Sequence changes in a nanobody against an Enterococcus homing endonuclease domain protein

The target is a homing endonuclease LAGLIDADG domain-containing protein from Enterococcus.

Target sequence: MGLKLSEQERKIATILSTGVVYTIIIDSSVDCQDPSKQNKLHKLGVWKYFNGKKNKGTLTSTLSKNELLDKLEFIFGKNMISLKKSNGSPFQGLPI

Starting nanobody, numbered sequentially along the chain: QVQLVESGGGLVQAGGSLRLSCGASGTNSLVLTDGWYRQASGKQRELVASIDILGLTDYADSVKGRFTISRDNAKNTVYLQMNSLKPEDTAVYYCKAERIKNFLIRDYWGQGTQVTVSS

Backbone model:
Amino acid sequence: MGLKLSEQERKIATILSTGVVYTIIIDSSVDCQDPSKQNKLHKLGVWKYFNGKKNKGTLTSTLSKNELLDKLEFIFGKNMISLKKSNGSPFQGLPI
Amino acid sequence: QVQLVESGGGLVQAGGSLRLSCGASGTNSLVLTDGWYRQASGKQRELVASIDILGLTDYADSVKGRFTISRDNAKNTVYLQMNSLKPEDTAVYYCKAERIKNFLIRDYWGQGTQVTVSS
Repeated sequence: MGLKLSEQERKIATILSTGVVYTIIIDSSVDCQDPSKQNKLHKLGVWKYFNGKKNKGTLTSTLSKNELLDKLEFIFGKNMISLKKSNGSPFQGLPI
Repeated sequence: QVQLVESGGGLVQAGGSLRLSCGASGTNSLVLTDGWYRQASGKQRELVASIDILGLTDYADSVKGRFTISRDNAKNTVYLQMNSLKPEDTAVYYCKAERIKNFLIRDYWGQGTQVTVSS
């Protein structure tokens, strides 16, 4: 059985297999629910937010740490971003 | 949105077998990880088995060799084959689906199915 993937699904699979996982915390003073900011954020990689919190999560991305920080600060404001490279795999098990 | 429905639970004698099914419906999204969790009365929910996008499986130590997770992508269904059942396996079993759409990972849970293993 062959696997057929859309262009978007192929991009996602590439990011998950080749990208680096980052832990991201956005300063709580920032309105992270602004749809314009959310749209820009989701273009940087594959996101999973911590249970109901849009200010915290993980991002798997093929962008370098410096490029990511620049883009995140452009979206959310200078000094509003904590960005740390994670040792975790994007294929980690299902957390509760 | 993805909706998950478990089936196949019930009452079974110790040493018996059950097969749980978790059917997924709703918005088309990329499968990342599917899993089965269980929660016995008065205990915390625990991971039983998982299968990731690559088909790699993982199991809780208490079920290794007895339980098998599998996935049928054509039917959007995940199975848990439970053999050599013990009273300690009595719990509500939940399926969990980790899905990706528009570069966002979301978690979905079923409502659960009761498994009761009598001695």

Every structure and every shift in binding described here is computed, not measured.

The first trial combines Gly35Glu in the nanobody's CDR1 with Leu104Gln in CDR3. Gly35 has no lasting contact with the target, while Leu104 rests on target Trp47 and Tyr49. In this variant, the predicted interaction is weakened. No reliable pose emerges, so new contacts are unknown. Polar glutamine may suit the aromatic rings less well than leucine, but the added glutamate could also be responsible.

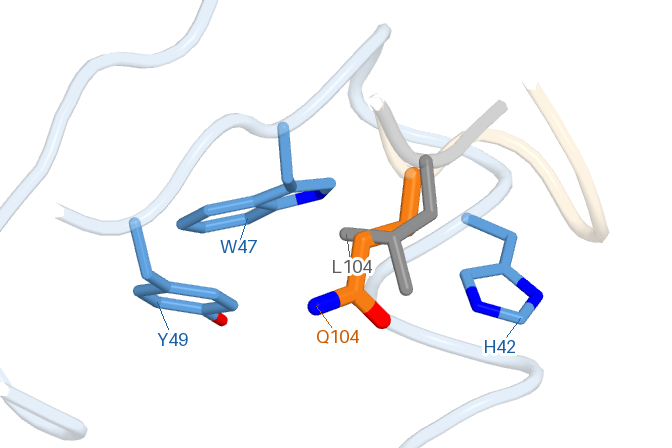
Leu104Gln beside target His42, Trp47 and Tyr49, with the old side chain gray, the new one orange and target residues blue. Throughout, dashed lines are the polar contacts of just the one model drawn; the text counts only contacts that most of the models share.

The second trial makes two CDR3 changes, Glu98Leu and Leu104Ala. Glu98 forms a salt bridge with target Lys48, and Leu104 covers target Trp47 and Tyr49. Upon these changes, the complex is predicted to form far less readily. The nanobody cannot be placed with confidence. Giving up a charge pair and most of a hydrophobic side chain together may cost too much, though their shares cannot be separated.

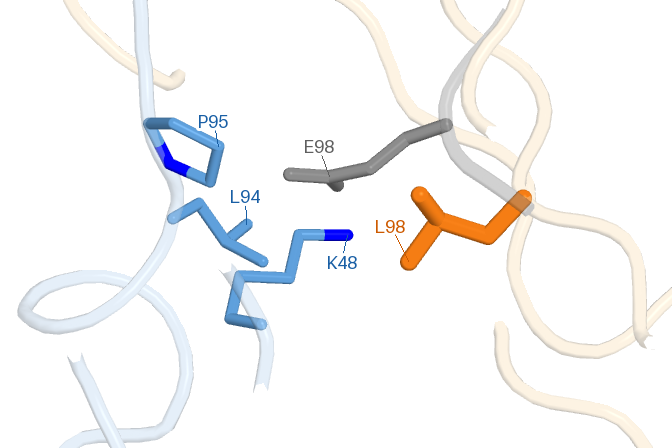
Glu98Leu with target Lys48, Leu94 and Pro95.

Next come Leu30Lys in CDR1 and Ile105Asn in CDR3. Leu30 lies against Glu9 and Ile12 on a target helix. Ile105 meets Val46 and Lys48 on a target strand, and its backbone hydrogen-bonds to that of target Trp47. Once both changes are introduced, the modelled interaction weakens greatly, with no dependable pose. Each puts a polar group where a hydrocarbon side chain sat, and burying such groups is usually costly.

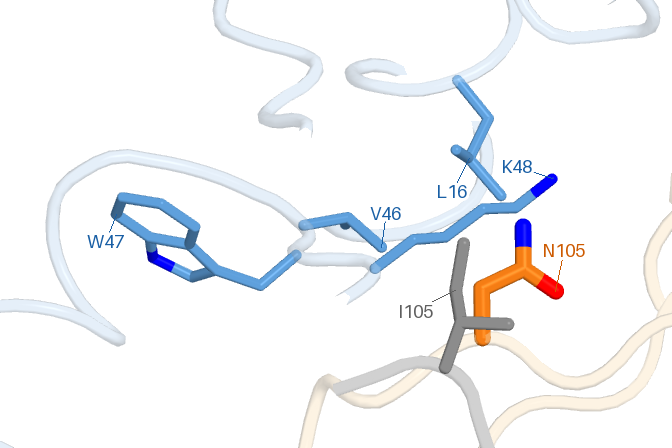
Ile105Asn with target Leu16, Val46, Trp47 and Lys48.

The fourth trial pairs Thr33Asp in CDR1 with Leu54Ile in CDR2. Thr33 only grazes target Gln92, and Leu54 has no consistent partner. In this variant, the computed interaction is much weakened. There is no trustworthy pose, and the sparse original contacts do not explain the loss.

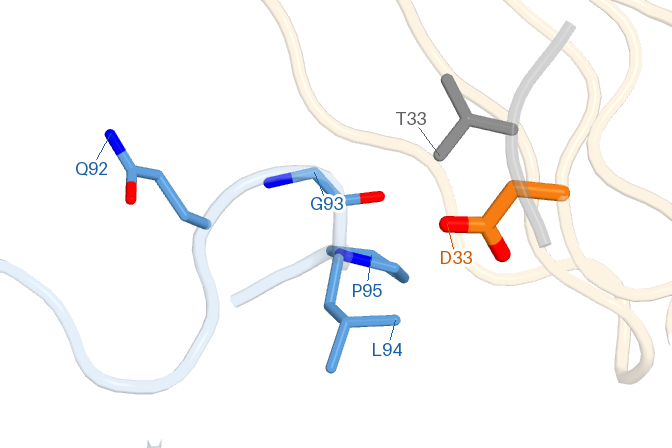
Thr33Asp with target Gln92, Gly93, Leu94 and Pro95.

Asn102Tyr and Leu104Tyr then put two aromatic rings into CDR3. Asn102 lightly brushes target Gln8 and His42, while Leu104 sits on target Trp47 and Tyr49. With these changes, the complex is expected to form far less readily. No clear pose is found. Two bulky rings may crowd the part of the loop that lies along the target strand.

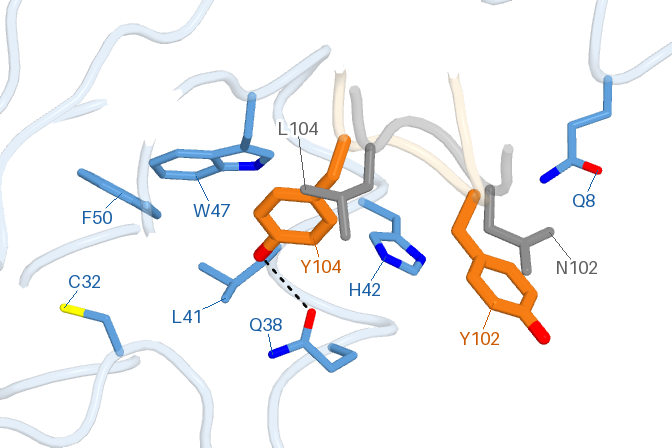
Leu104Tyr and Asn102Tyr with target residues including Gln8, His42, Trp47 and Phe50.

The sixth trial makes Leu30Ile and Asn102Thr. Leu30 contacts target Glu9 and Ile12, and Asn102 just reaches target Gln8 and His42. Once these are introduced, the predicted interaction weakens and the pose is uncertain. Both new residues branch next to the backbone, which might disturb the shape of their loops. The starting sequence is still the working design.

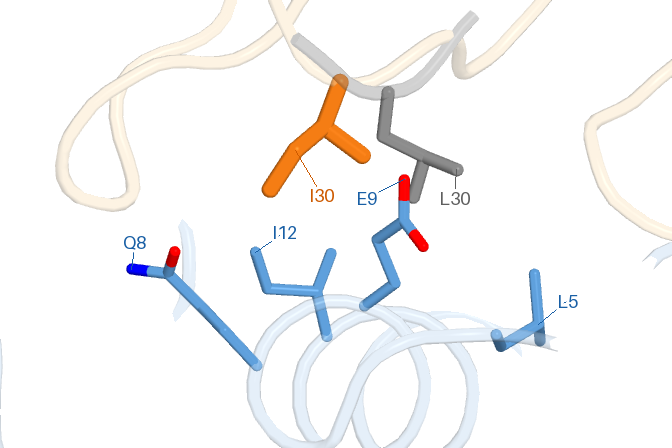
Leu30Ile with target Leu5, Gln8, Glu9 and Ile12.

The seventh trial changes CDR2 with Asp52Arg and Ile53Met. Both old residues make only glancing contact with target Phe91. In this variant, the predicted interaction is strengthened, and both changes enter the working design. The nanobody settles differently: Arg52 hydrogen-bonds to the backbone of target Leu94 and leans on target Pro95, while Met53 meets target Ile96. The longer, flexible side chains probably reach surface that the shorter ones could not, and arginine can donate hydrogen bonds to backbone carbonyls, which aspartate cannot. Neither change can be credited alone.

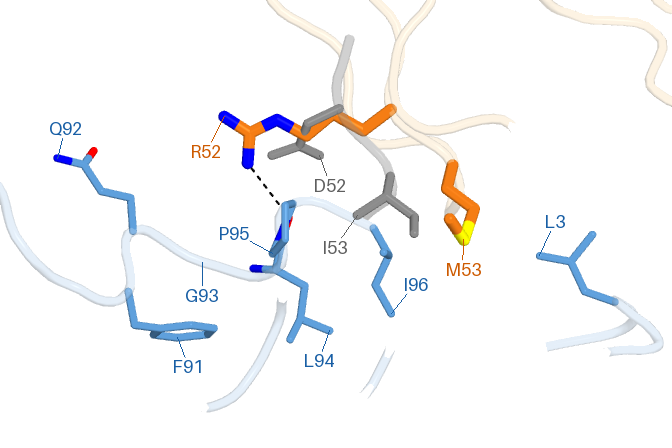
Asp52Arg and Ile53Met with target residues including Phe91, Leu94, Pro95 and Ile96.

On that background come Leu54Trp and Leu104Ile. Leu54 now touches target Ile96, and Leu104 remains on target Trp47 and Tyr49. Upon these changes, the modelled complex forms about as readily, and neither is kept. Trp54 lies against target Phe91, and Ile104 against target His42 and Tyr49. Each seems to trade one packing partner for another, although a gain at one site could be hiding a loss at the other.

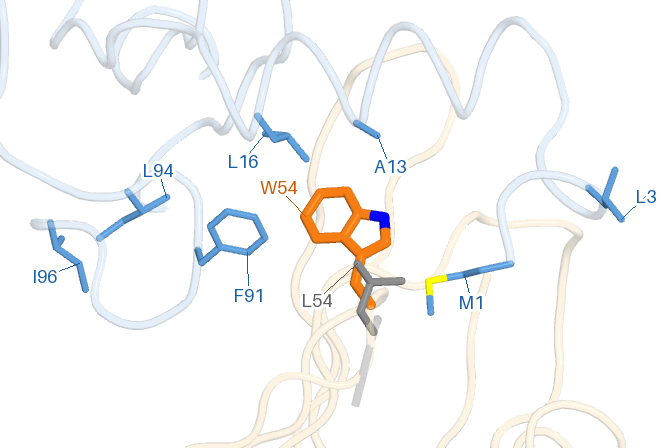
Leu54Trp with target residues including Leu16, Phe91, Leu94 and Ile96.

The ninth trial trims two side chains with Leu32Val in CDR1 and Ile100Val in CDR3. Leu32 skims target Leu16 and Ile96, while Ile100 rests on target Ile12. Once the valines are introduced, the predicted interaction strengthens, and both join the working design. Val32 now sits properly against target Leu16, Val100 keeps target Ile12, and nanobody Thr33 gains contact with target Phe91. Smaller hydrophobic residues may let the loops seat more closely, though either change could account for that.

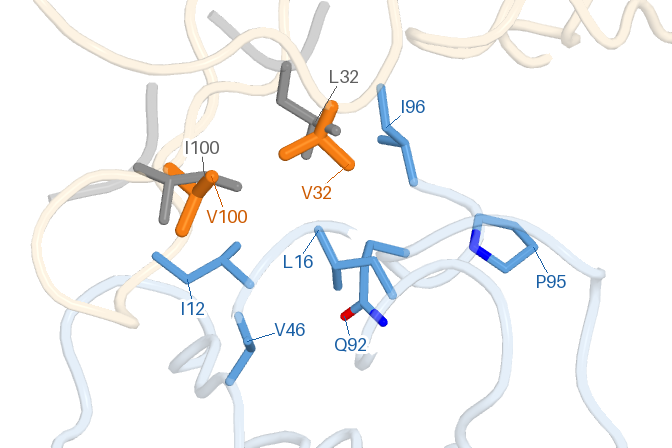
Ile100Val and Leu32Val with target residues including Ile12, Leu16, Val46 and Ile96.

Glu98Asp and Phe103Glu follow in CDR3. Glu98 still pairs with target Lys48. Phe103 nestles among target Gln8, Ile12 and His42, with a backbone-to-backbone hydrogen bond to target Trp47. In this variant, the computed interaction is greatly weakened, and no convincing pose remains. A carboxylate is probably a poor substitute for a ring in this partly hydrophobic site, and the shorter aspartate may also reach the lysine less easily.

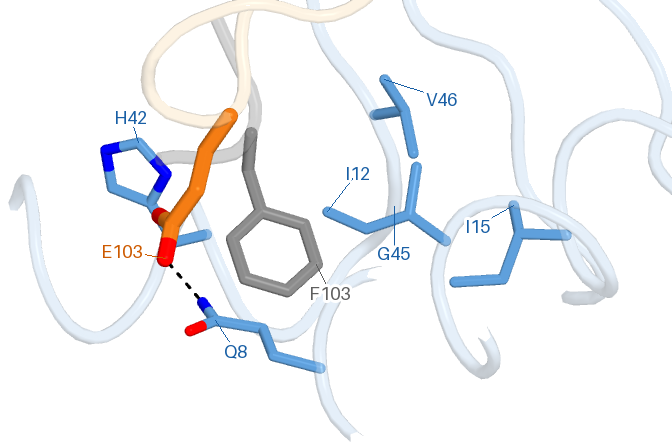
Phe103Glu with target Gln8, Ile12, Ile15, His42, Gly45 and Val46.

The eleventh trial combines Leu56Ala in CDR2 with Phe103Leu. Leu56 makes no stable target contact, whereas Phe103 meets target Gln8, Ile12 and His42. Upon these changes, the complex is predicted to form far less readily. Leu103 keeps only target Gln8 and loses the backbone bond to target Trp47. Nanobody Leu30 and Leu104 also let go of target Glu9 and Tyr49, respectively. Since Ala56 stays out of contact, the missing ring is the likelier cause, suggesting that hydrophobicity alone is not enough at 103.

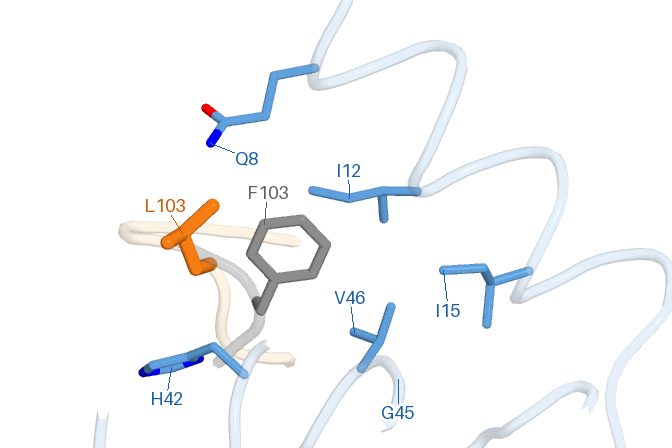
Phe103Leu with target Gln8, Ile12, Ile15, His42, Gly45 and Val46.

The twelfth trial couples Phe103Leu with Asn102Ile. Phe103 has the same partners, and in the working design Asn102 makes a backbone hydrogen bond to target His42. Once both are introduced, the modelled interaction weakens sharply. The nanobody moves, leaving Ile102 without a steady partner and Leu103 on target Gln8 and His42, without the bond to target Trp47. Nanobody Leu30 swaps target Glu9 for Ala13, and nanobody Val32 loses target Leu16. Leucine may again anchor the loop poorly, though the change at 102 could contribute.

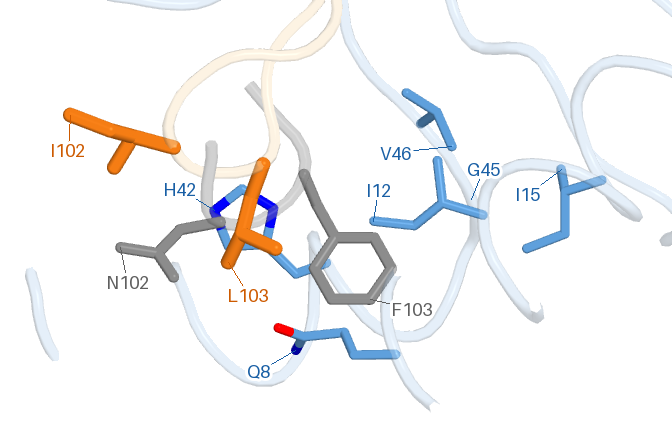
Phe103Leu and Asn102Ile with target residues including Gln8, Ile12 and His42.

Next are Asn102Tyr and Phe103Leu, replacing the same two residues around target Gln8, Ile12 and His42. In this variant, the predicted interaction is much weakened. In the altered pose, Tyr102 finds no lasting contact and Leu103 holds only target Gln8. Nanobody Leu30 comes off target Glu9, and nanobody Leu104 off target Tyr49. Phe103Leu is never tested alone, but similar losses with three different companions point toward it.

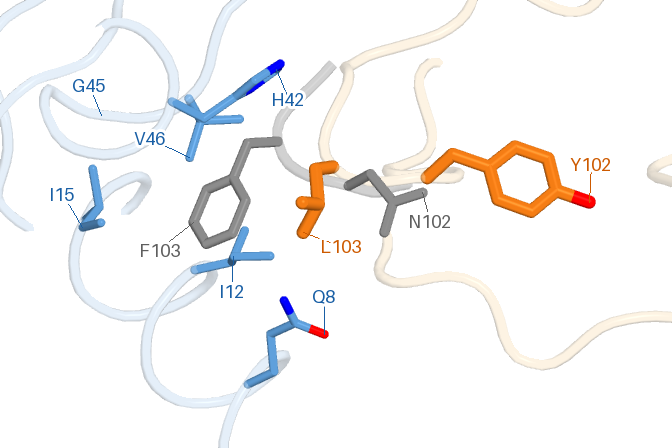
Phe103Leu and Asn102Tyr with target residues including Gln8, His42 and Val46.

The fourteenth trial makes Thr33Ile and Val100Phe. Thr33 lies against target Phe91, and Val100 against target Ile12. With these changes, the complex is expected to form far less readily. Phe100 reaches target Ile12, Leu16 and Pro95, and the displaced nanobody gains backbone hydrogen bonds to target Glu9 and Gln8, plus contact with target Lys11. However, Ile33 disengages, and nanobody Val32 and Leu104 lose target Leu16 and Tyr49, respectively. The large ring may wedge the loops out of a better arrangement, so new contacts need not mean a better fit.

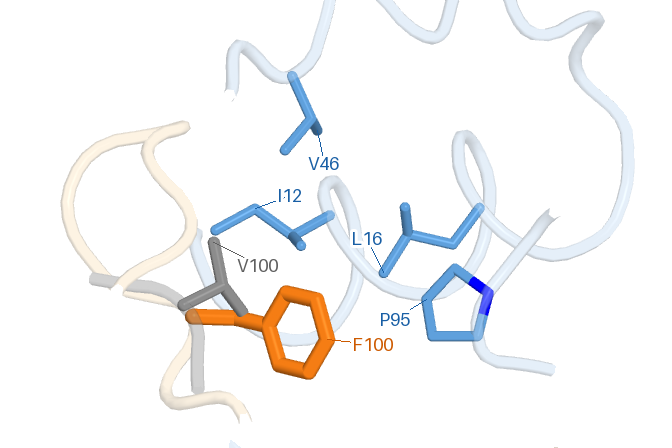
Val100Phe with target Ile12, Leu16, Val46 and Pro95.

Asp58Glu in CDR2 is then paired with Phe103Ser. Asp58 has no regular target partner, while Phe103 fills the space by target Gln8, Ile12 and His42. Once these are introduced, the computed interaction weakens greatly, with no reliable placement. Small, polar serine probably cannot fill the ring's site, consistent with the other replacements at 103.

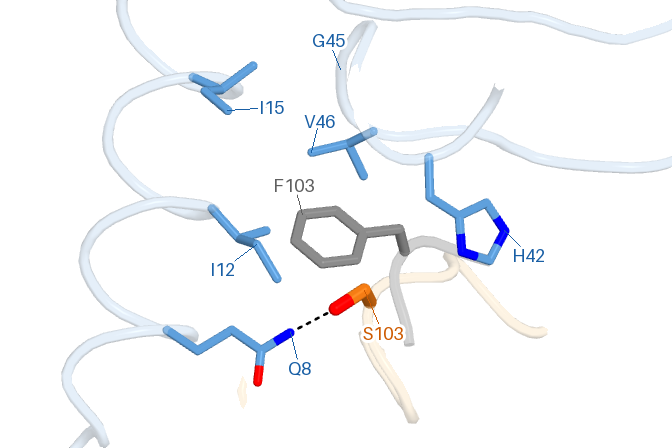
Phe103Ser with target Gln8, Ile12, Ile15, His42, Gly45 and Val46.

The sixteenth trial makes Glu98Ala and Ile105Met. Glu98 holds its salt bridge to target Lys48, and Ile105 lies on target Val46 and Lys48 with its backbone bonded to target Trp47. In this variant, the predicted interaction is strengthened, and both changes enter the working design. The pose adjusts so that Ala98 meets target Phe91, while Met105 retains the old contacts and adds target Leu16, Pro90 and Phe91. Nanobody Ser29 gains a backbone hydrogen bond to target Glu9, and nanobody Leu30 reaches target Ala13. Nanobody Val32 moves from target Leu16 to Phe91, which nanobody Thr33 leaves. Alanine may make room for that ring while flexible methionine fills in beside it, together outweighing the lost salt bridge.

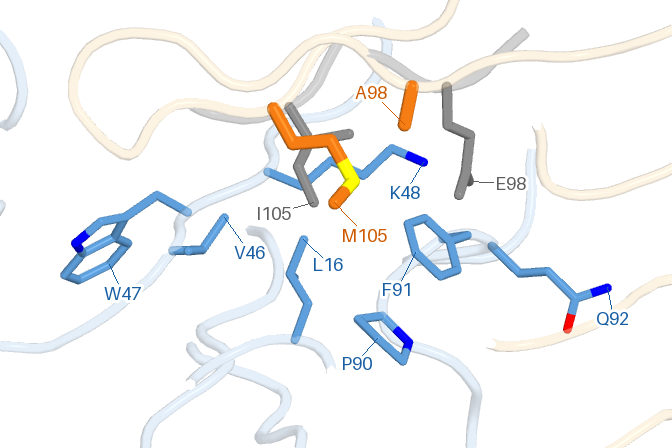
Ile105Met and Glu98Ala with target residues including Leu16, Val46, Lys48, Pro90 and Phe91.

The seventeenth trial combines Asp58Asn with Ala98Val. Asp58 has no steady contact, and Ala98 sits against target Phe91. Upon these changes, the complex is predicted to form far less readily. Asn58 remains unengaged, and Val98 only grazes the ring. Nanobody Ser29, Asp34 and Met53 lose their contacts with target Glu9, Phe91 and Leu16, respectively. Valine's extra methyl groups probably obstruct the close approach that alanine allows.

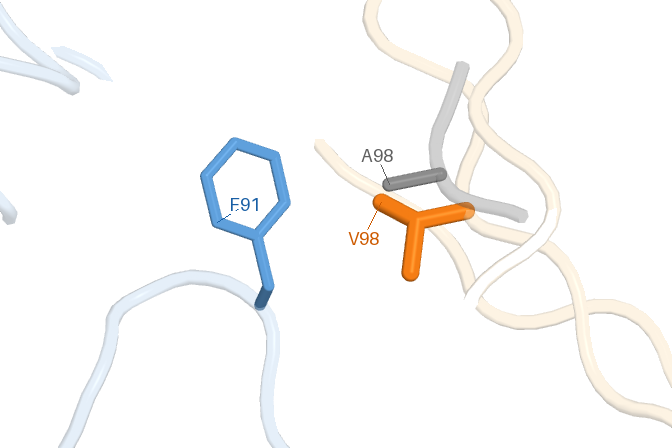
Ala98Val with target Phe91.

The best design overall is that of the sixteenth trial, carrying Leu32Val, Asp52Arg, Ile53Met, Glu98Ala, Ile100Val and Ile105Met. Its predicted binding is far better than that of the starting nanobody, and its interface is modelled with confidence.

Final sequence: QVQLVESGGGLVQAGGSLRLSCGASGTNSLVVTDGWYRQASGKQRELVASIRMLGLTDYADSVKGRFTISRDNAKNTVYLQMNSLKPEDTAVYYCKAARVKNFLMRDYWGQGTQVTVSS

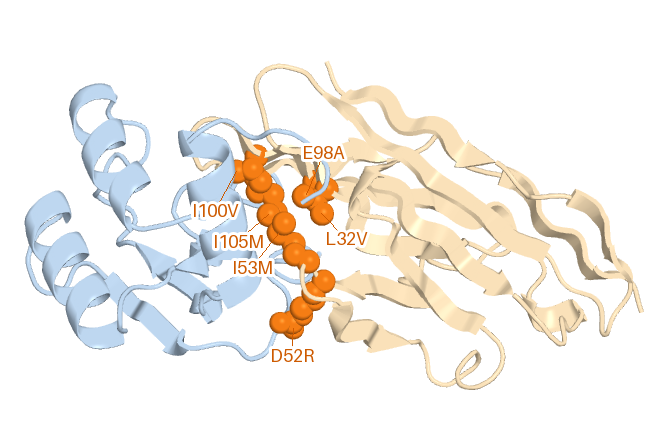
The whole final complex, with the target pale blue, the nanobody pale orange and side chains that differ from the start as orange spheres.

The predictions favor a CDR3 that runs along the target strand, with the backbones of nanobody residues 103 and 105 bonded to target Trp47. They favor phenylalanine at 103, among target Ile12, Ile15, His42 and Val46, and an aliphatic residue such as leucine at 104, against target Tyr49. Nanobody Leu30 and a compact valine at 100 cover Ile12 on the target helix, while nanobody Asp107 supplies the salt bridge to target Lys48.

Around target Phe91 and Leu16, they favor small side chains, valine at 32 and alanine at 98, together with flexible methionines at 53 and 105. Arginine at 52 adds hydrogen bonds to the target's loop backbone, at Asn87 and Gly88 in the final pose. Because the changes came in pairs, these individual preferences remain inferences. With that caution, the predictions argue against losing the ring at 103, putting polar side chains at 30, 104 or 105, and adding bulk to the final residues at 98 or 100 with valine or phenylalanine, respectively.